Researcher: The starting design is a 63-residue minibinder against a bacterial DinB-like domain-containing protein.

Target: MDEYSLHALQSGPKIVERILRVFPHDRLDDRIDSDRFTAREVVSHLADYEQTVLDRIRVANTNPGRAVPDYDADEHANAHHFGEKEVFHEAEVYESRRGMTIDYLNELESSDYSKTFVWNGKEISIADYLCHVLKHDLNHLEQISSYLATEAATLT

Starting binder: MLSKPEIILVRLYLQTAKEDLKDDDDDDEKRFIYYFHIAVAVVKSMNGDASPDEIIELVKKIQ

Folding the sequences together gives this model.
């Protein structure tokens, strides 16, 4: 993963915070698509998933080639009540957990990023998984930002 | 062309990068190149369709 993508990965929690400052509170629980999380649920999902992100990176670094457990977002949402959480608190949890992931990555040597784990039956390197994590961040953030694109609010 | 939500996200990432950089560390050309590459990484990661000129314009606006 290059330095520009890594900087973008580090920025994710601040982007969430900036969006939440201007997000209409009465729309946090709107479900526009029955198959997708609400804005409140997305924030909790990002915080919750980050634990799995770090665990998987640790597996690749310390036990290369080992299979990791699946992550079922709906099961986690039900077990941890994503729709009932205070959204700014969950954004702080996400920031803290992303910080732990970045701290762990900063301890790795450049060659360690080629180490792999088995995910969904396929071998993936730390570098490629981080690209997936950034795409995952942006997919959820694009969902949240689309609500703002239809409102008069500005993000700056 | 980028959608409105995609433009908002690129702007947010560029503004965060601007806040993270110290005024005295790099010249304007180095900073412009750095912001350009951050924007490229973000656009690629969200599967956005942007020309280099569109990205240049977004970077200019945060300067």
């Amino acid at each position: 993963m290059d330095e520009y993508s890594l900087h973008a990965l580090q920025s994710g929690p601040k982007i969430v915070e900036r969006i939440l400052r201007v997000f209409p509170h009465d729309r946090l629980d709107d479900r526009i698509d029955s198959d997708r999380f609400t804005a409140r649920e997305v924030v909790s999902h990002l915080a919750d998933y980050e634990q799995t992100v770090l665990d998987r990176i640790r597996v690749a670094n310390t036990n290369p080639g080992r299979a990791v457990p699946d992550y079922d977002a709906d099961e986690h949402a039900n077990a941890h009540h994503f729709g009932e959480k205070e959204v700014f608190h969950e954004a702080e949890v996400y920031e803290s957990r992303r910080g732990m992931t970045i701290d762990y990555l900063n301890e790795l040597e450049s060659s360690d990023y080629s180490k792999t784990f088995v995910w969904n039956g396929k071998e993936i390197s730390i570098a490629d998984y981080l690209c997936h994590v950034l795409k995952h961040d942006l997919n959820h953030l694009e969902q949240i930002s689309s609500y703002l694109a239809t409102e008069a609010a500005t993000l700056t | 062309m980028l959608s409105k939500p995609e433009i908002i996200l690129v702007r947010l990432y560029l503004q965060t990068a601007k806040e993270d950089l110290k005024d005295d560390d790099d010249d304007d050309e180095k900073r412009f190149i750095y912001y350009f590459h951050i924007a490229v990484a973000v656009v690629k990661s969200m599967n956005g369709d942007a020309s280099p000129d569109e990205i240049i314009e977004l970077v200019k606006k945060i300067q």

How does it sit?

Modeller: Every structure and change in binding here is a prediction, with nothing measured. On the binder's first helix, Leu9, Leu12 and Tyr13 cover a hydrophobic patch that includes target Ile15, Ile19, Leu138 and Leu141. Its second helix gathers around target Tyr4 and reaches target Leu134 and Leu138.

Researcher: What does R11L/H37K/K60E do? Of the old residues, only His37, in the second helix, steadily touches the target, at Tyr4.

Modeller: The mutant ranks far lower than the start and has no reliable placement. Any of the three changes could be responsible.

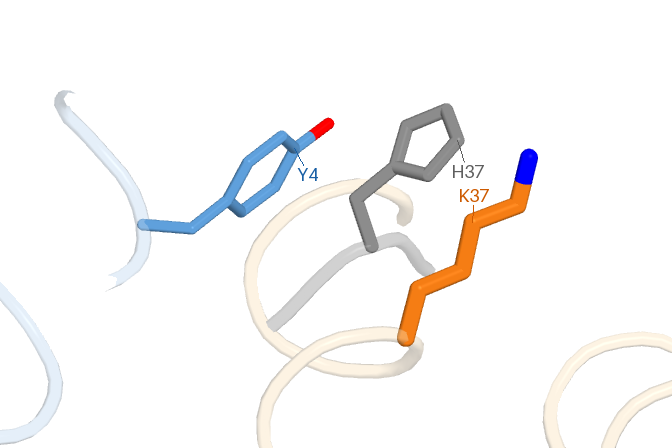
H37K beside target Tyr4, with the old side chain gray, the new one orange and target residues blue. Here and below, any dashes link polar atoms that lie close in one sampled model; the text follows the consensus of the predictions, so the two can differ.

Researcher: And K61R? Lys61, in the third helix, has no lasting target contact.

Modeller: It ranks much lower. Arginine keeps the charge and also stays clear of the target, so the contacts offer no explanation.

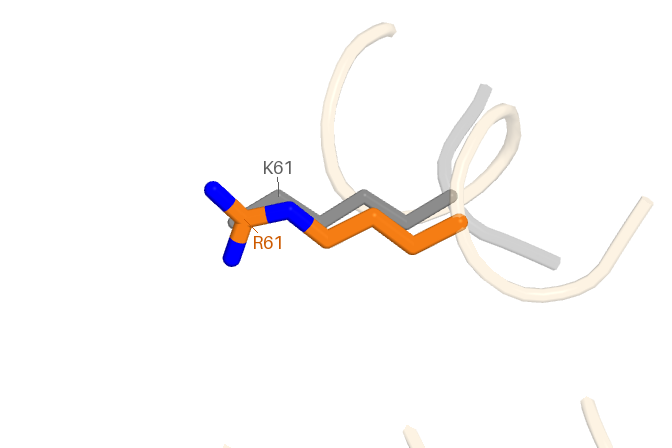
K61R, with no target residue near enough to draw.

Researcher: In K4F/L12Y/H37G, binder Lys4 grazes target Ala149, Leu12 rests on target Ile15, Arg18 and Ile19, and His37 meets target Tyr4.

Modeller: That ranks far lower, with no dependable pose. Tyrosine might crowd the patch, or glycine loosen the second helix, but their effects can't be separated.

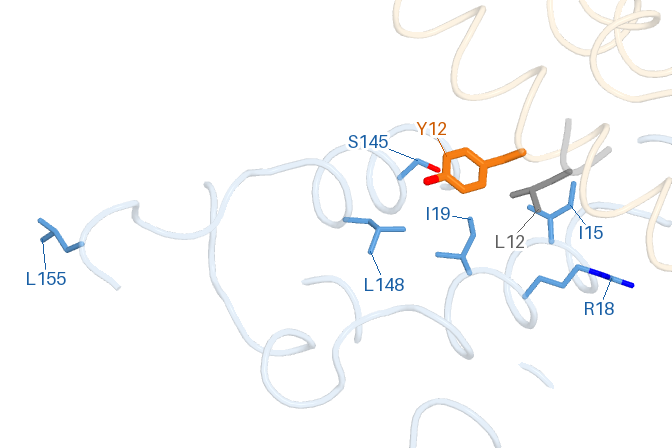
L12Y among target Ile15, Arg18 and Ile19.

Researcher: What about E19W? The first helix's Glu19 forms a salt bridge with target Arg18.

Modeller: The ranking falls steeply, and the binder's position becomes uncertain. A large, uncharged ring may suit this polar edge poorly.

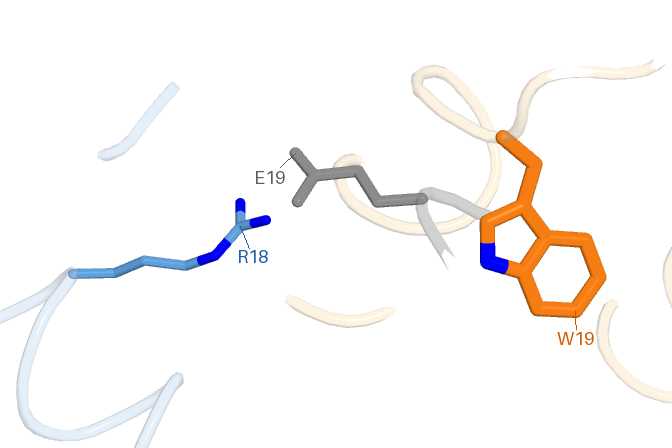
E19W near target Arg18, overlaid on the earlier pose.

Researcher: Q15L changes Gln15, a first-helix residue that only brushes target Arg18.

Modeller: This mutant ranks far lower. Leucine still just brushes that arginine, while binder Val42 loses its packing on target Leu138. A subtle change in seating may be involved.

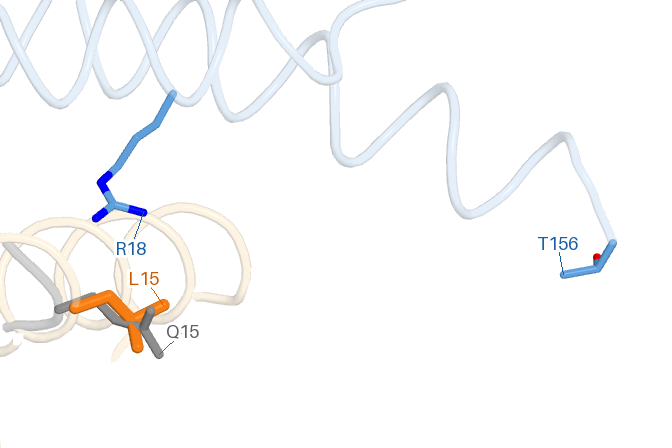
Q15L near target Arg18 and Thr156.

Researcher: How about Y13E? Binder Tyr13 lies against target Ala8, Ser11, Ile15 and Leu138.

Modeller: It ranks much lower, without a credible pose. Glutamate probably fails to fill the ring's space, and burying its charge against a largely nonpolar surface would be costly.

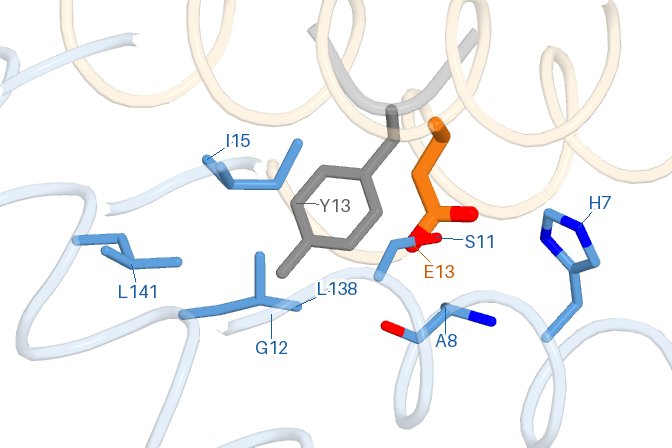
Y13E amid target Ala8, Ser11, Ile15 and Leu138, overlaid on the earlier pose.

Researcher: M46L replaces the second-helix methionine resting on target Leu138.

Modeller: The result ranks far lower, although leucine keeps that contact. Methionine's longer, flexible chain may fit better, but the contacts don't show why.

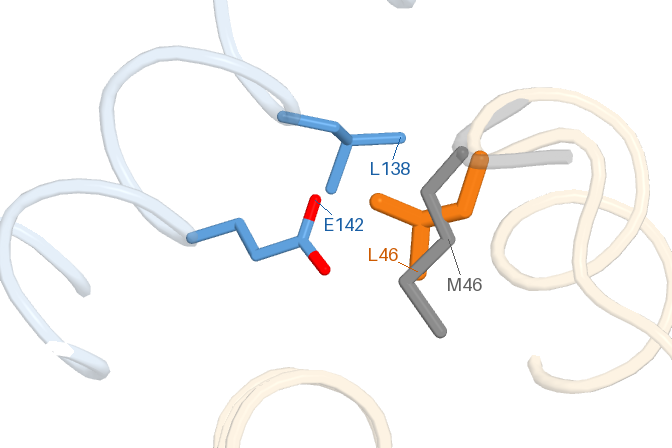
M46L beside target Leu138 and Glu142.

Researcher: And L12G, at the binder leucine covering target Ile15, Arg18 and Ile19?

Modeller: Far lower in the ranking, with no settled pose. Glycine removes the hydrophobic side chain and favors helices poorly, so both packing and fold could suffer.

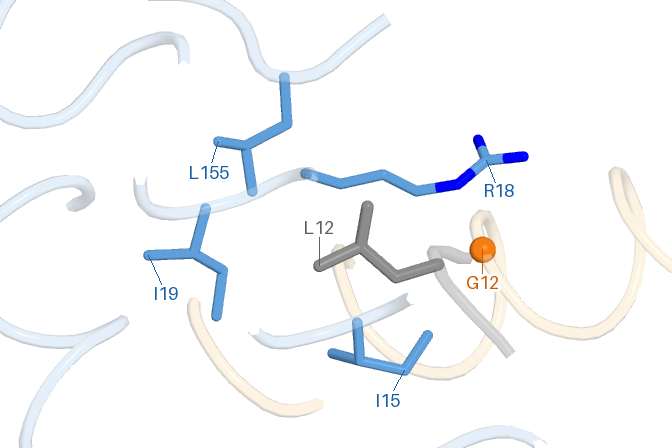
L12G facing target Ile15, Arg18 and Ile19, overlaid on the earlier pose.

Researcher: E19L puts leucine in place of the binder glutamate paired with target Arg18.

Modeller: It ranks much lower and can't be placed reliably. Since tryptophan fares similarly, losing polarity here may matter more than size.

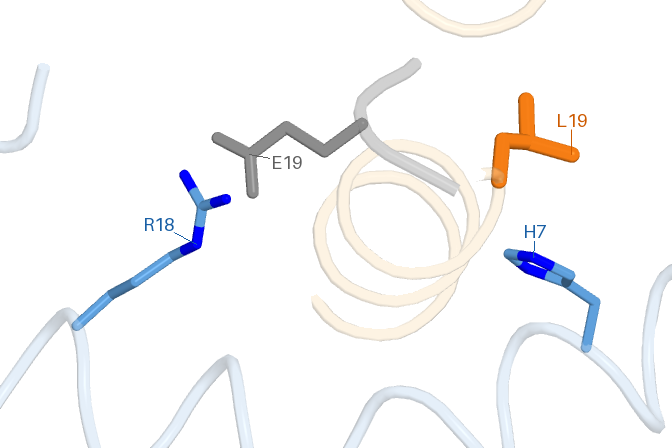
E19L near target His7 and Arg18, overlaid on the earlier pose.

Researcher: What of Q15A/H37K/S45N? Binder Gln15 skims target Arg18, His37 sits on target Tyr4, and Ser45 touches target Leu134.

Modeller: This ranks higher and becomes the best design so far, so all three changes carry forward. Ala15 lightly touches target Arg18 and Thr156, Lys37 keeps target Tyr4, and Asn45 reaches target Lys135 as well as Leu134. Binder Leu9 also gains target Leu138. Asparagine's extra reach and alanine's liking for helices may help, but no single change can take the credit.

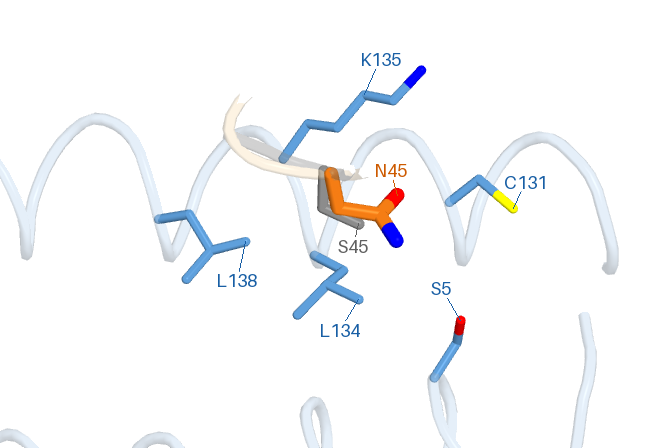
S45N near target Leu134, Lys135 and Leu138.

Researcher: On that new background, what does A17V do? Ala17, in the first helix, hardly touches target His7.

Modeller: It ranks far lower than the best design so far, and the pose is unresolved. Branched valine may crowd the site or strain the helix.

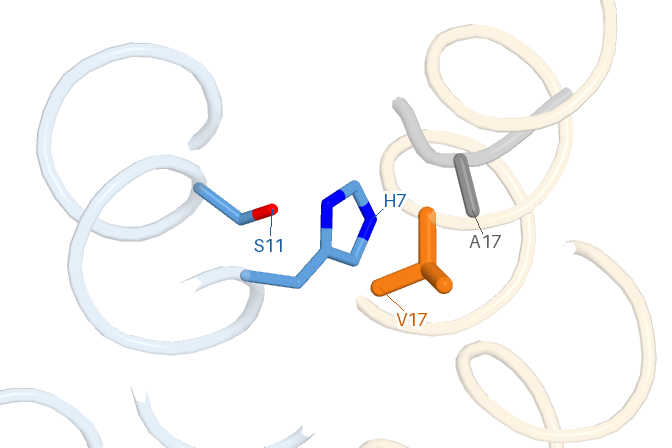
A17V near target His7 and Ser11.

Researcher: S3D alters Ser3, a binder loop residue in glancing contact with target Glu142.

Modeller: The mutant ranks much lower. Aspartate makes no lasting contact, and binder Pro5 loses its backbone hydrogen bond to target Ser145 and its packing on target Ser146. Binder Glu6 also parts from target Glu142, so added negative charge may push this end away.

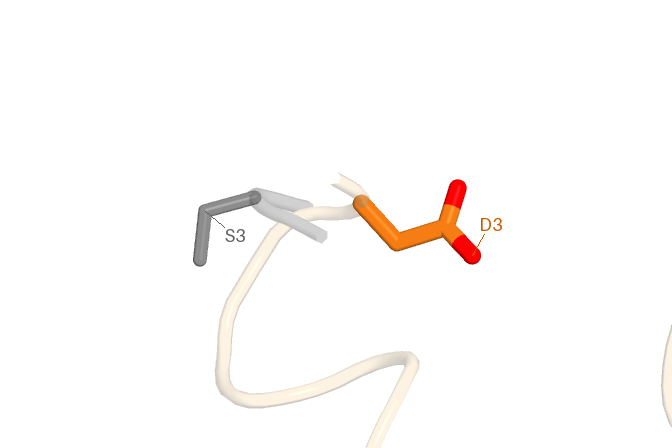
S3D, with the old binder overlaid on the new pose and no target residue near enough to draw.

Researcher: Consider I8L/L12E/N45D. Binder Ile8 touches target Leu148 and Ala149, Leu12 now reaches target Leu155 besides its earlier partners, and Asn45 meets target Leu134 and Lys135.

Modeller: Together they rank far lower, with no trustworthy pose. Glutamate on the hydrophobic patch is a plausible cause, though it isn't isolated.

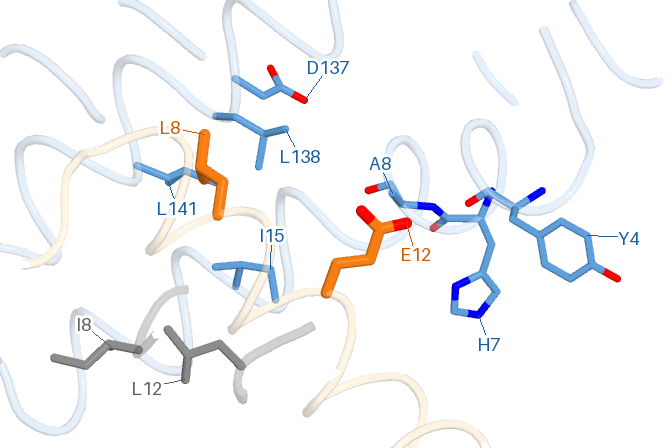
L12E and I8L with target residues including Ile15, Leu138 and Leu141, overlaid on the earlier pose.

Researcher: And P5Y? Early in the first helix, Pro5 lies on target Ser146 and Ala149, its backbone hydrogen-bonded to target Ser145.

Modeller: Its ranking is far lower. Tyrosine keeps the packing but not the hydrogen bond, while binder Ile8 loses target Leu148 and binder Leu12 loses target Arg18. The bigger ring may lift the helix.

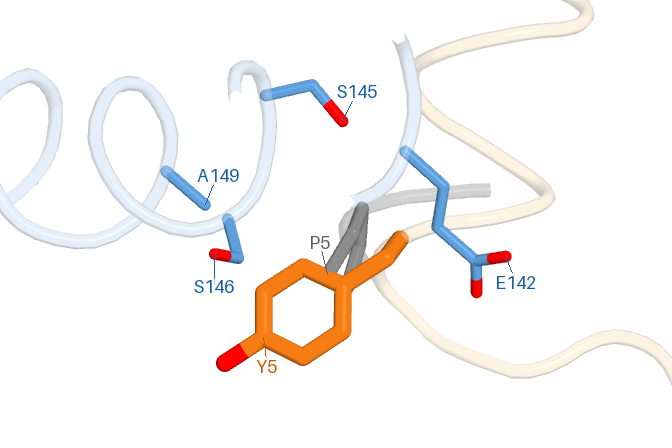
P5Y beside target Ser145, Ser146 and Ala149.

Researcher: In L12T/R31K/I38F, binder Leu12 covers the patch around target Ile15. In the second helix, Arg31 has no steady partner and Ile38 contacts target Tyr4 and His7.

Modeller: That combination ranks much lower and finds no convincing pose. Smaller, polar threonine might underfill the patch, but the other changes could contribute.

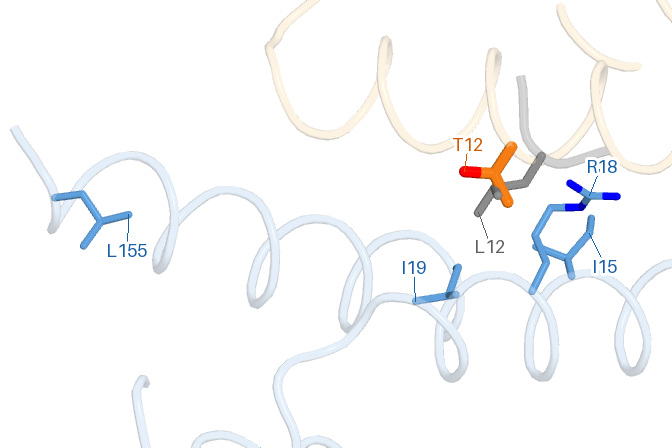
L12T facing target Ile15, Arg18, Ile19 and Leu155.

Researcher: What about L12W/A17P/M46W? Binder Leu12 sits on that same patch, Ala17 grazes target His7, and Met46 meets target Leu138.

Modeller: It ranks far lower, with its placement unclear. Proline could break the helix, and either tryptophan could be too bulky.

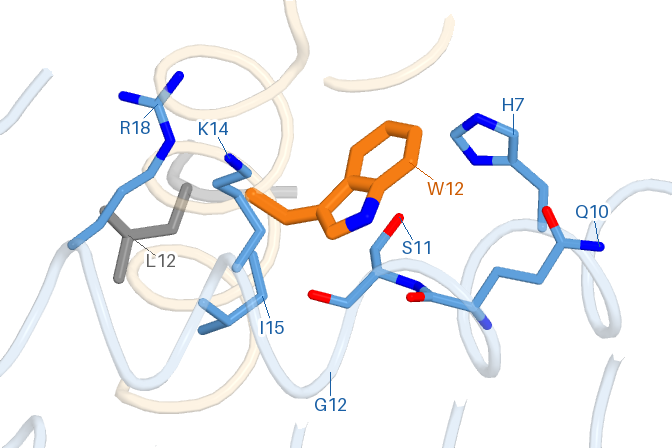
L12W with target Lys14, Ile15 and Arg18, overlaid on the earlier pose.

Researcher: For E6R/A41K/V42I, binder Glu6 lies against the like-charged target Glu142, Ala41 contacts target Tyr4 and Ser5, and Val42 brushes target Ala8 and Leu138.

Modeller: The mutant ranks much lower. Arg6 forms a salt bridge with target Glu142, Lys41 forms one with target Asp2, and Ile42 rests on target Leu138. However, the binder shifts, losing Pro5's hydrogen bond to target Ser145 and Ile8's contact with target Leu148. The new charge pairs apparently don't compensate for the altered fit.

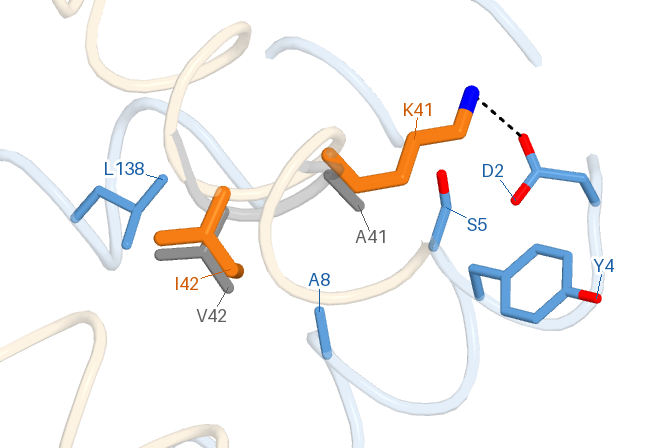
A41K and V42I near target Asp2, Tyr4 and Leu138.

Researcher: How does L9F fare? Binder Leu9 nestles against target Leu138, Leu141 and Glu142.

Modeller: It ranks far lower, and no clear pose emerges. Phenylalanine is also hydrophobic, so its larger, rigid shape is the likely problem.

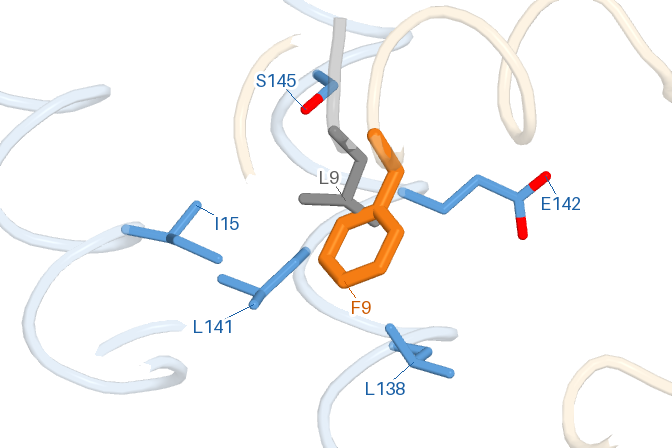
L9F among target Leu138, Leu141 and Glu142.

Researcher: And I38Y, where binder Ile38 leans on target Tyr4 and His7?

Modeller: This one ranks higher and is kept. Tyrosine retains both contacts and adds target Ala8, while binder Tyr34 gains target His7. The ring probably fills this space more fully. Phenylalanine here came only with other changes, so the hydroxyl's role is unknown. Binder Glu19 loses its salt bridge with target Arg18, suggesting that pair is dispensable in this design.

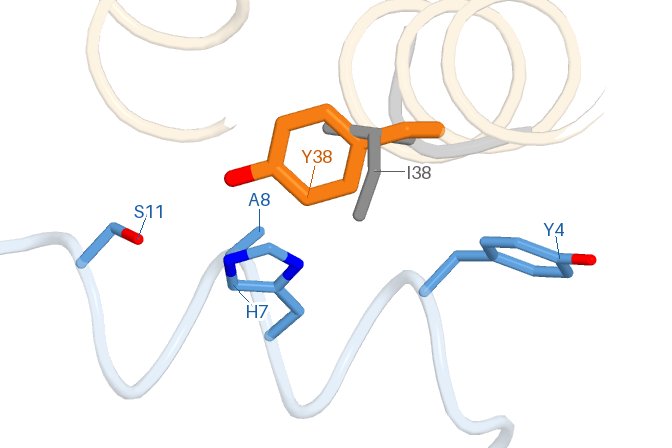
I38Y beside target Tyr4, His7, Ala8 and Ser11.

Researcher: Which design is best overall?

Modeller: The one carrying Q15A/H37K/I38Y/S45N, which ranks far higher than the start and has a confidently predicted interface.

Final binder: MLSKPEIILVRLYLATAKEDLKDDDDDDEKRFIYYFKYAVAVVKNMNGDASPDEIIELVKKIQ

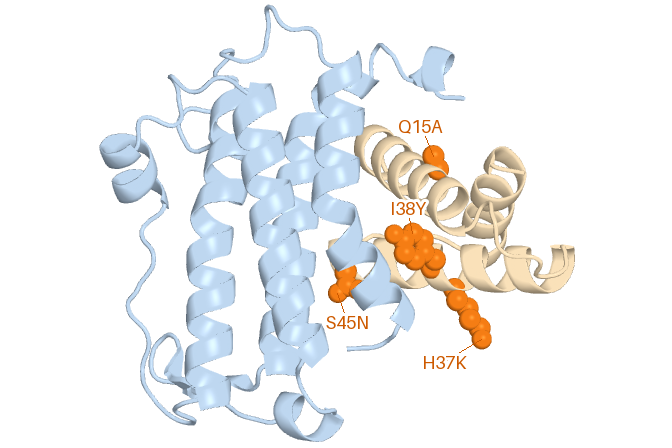
The final complex, with the target pale blue, the binder pale orange and side chains differing from the start as orange spheres.

Researcher: What does this target want from a binder?

Modeller: The predictions favor a closely fitted hydrophobic first helix, with leucines at 9 and 12 and tyrosine at 13 covering target Ile15, Ile19, Leu138 and Leu141. At one end, compact Pro5 and Ile8 sit against the target stretch from Ser145 to Ala149. At the other, binder Thr16 hydrogen-bonds to target Arg18, and binder Asp20 pairs with target His7 and Lys14. Small residues appear to suit binder positions 15 and 17, and glutamate beats the hydrophobic replacements at 19.

On the second helix, they favor Tyr38 against target Tyr4, His7 and Ala8, flanked by Tyr34, Lys37 and Ala41. Binder Asn45 reaches target Leu134 and Lys135, and Met46 is preferred over leucine against target Leu138.

They argue against stripping or charging the central hydrophobic side chains, adding bulk at binder positions 5, 9 or 17, placing more negative charge near target Glu142, and gaining salt bridges at the expense of the overall fit.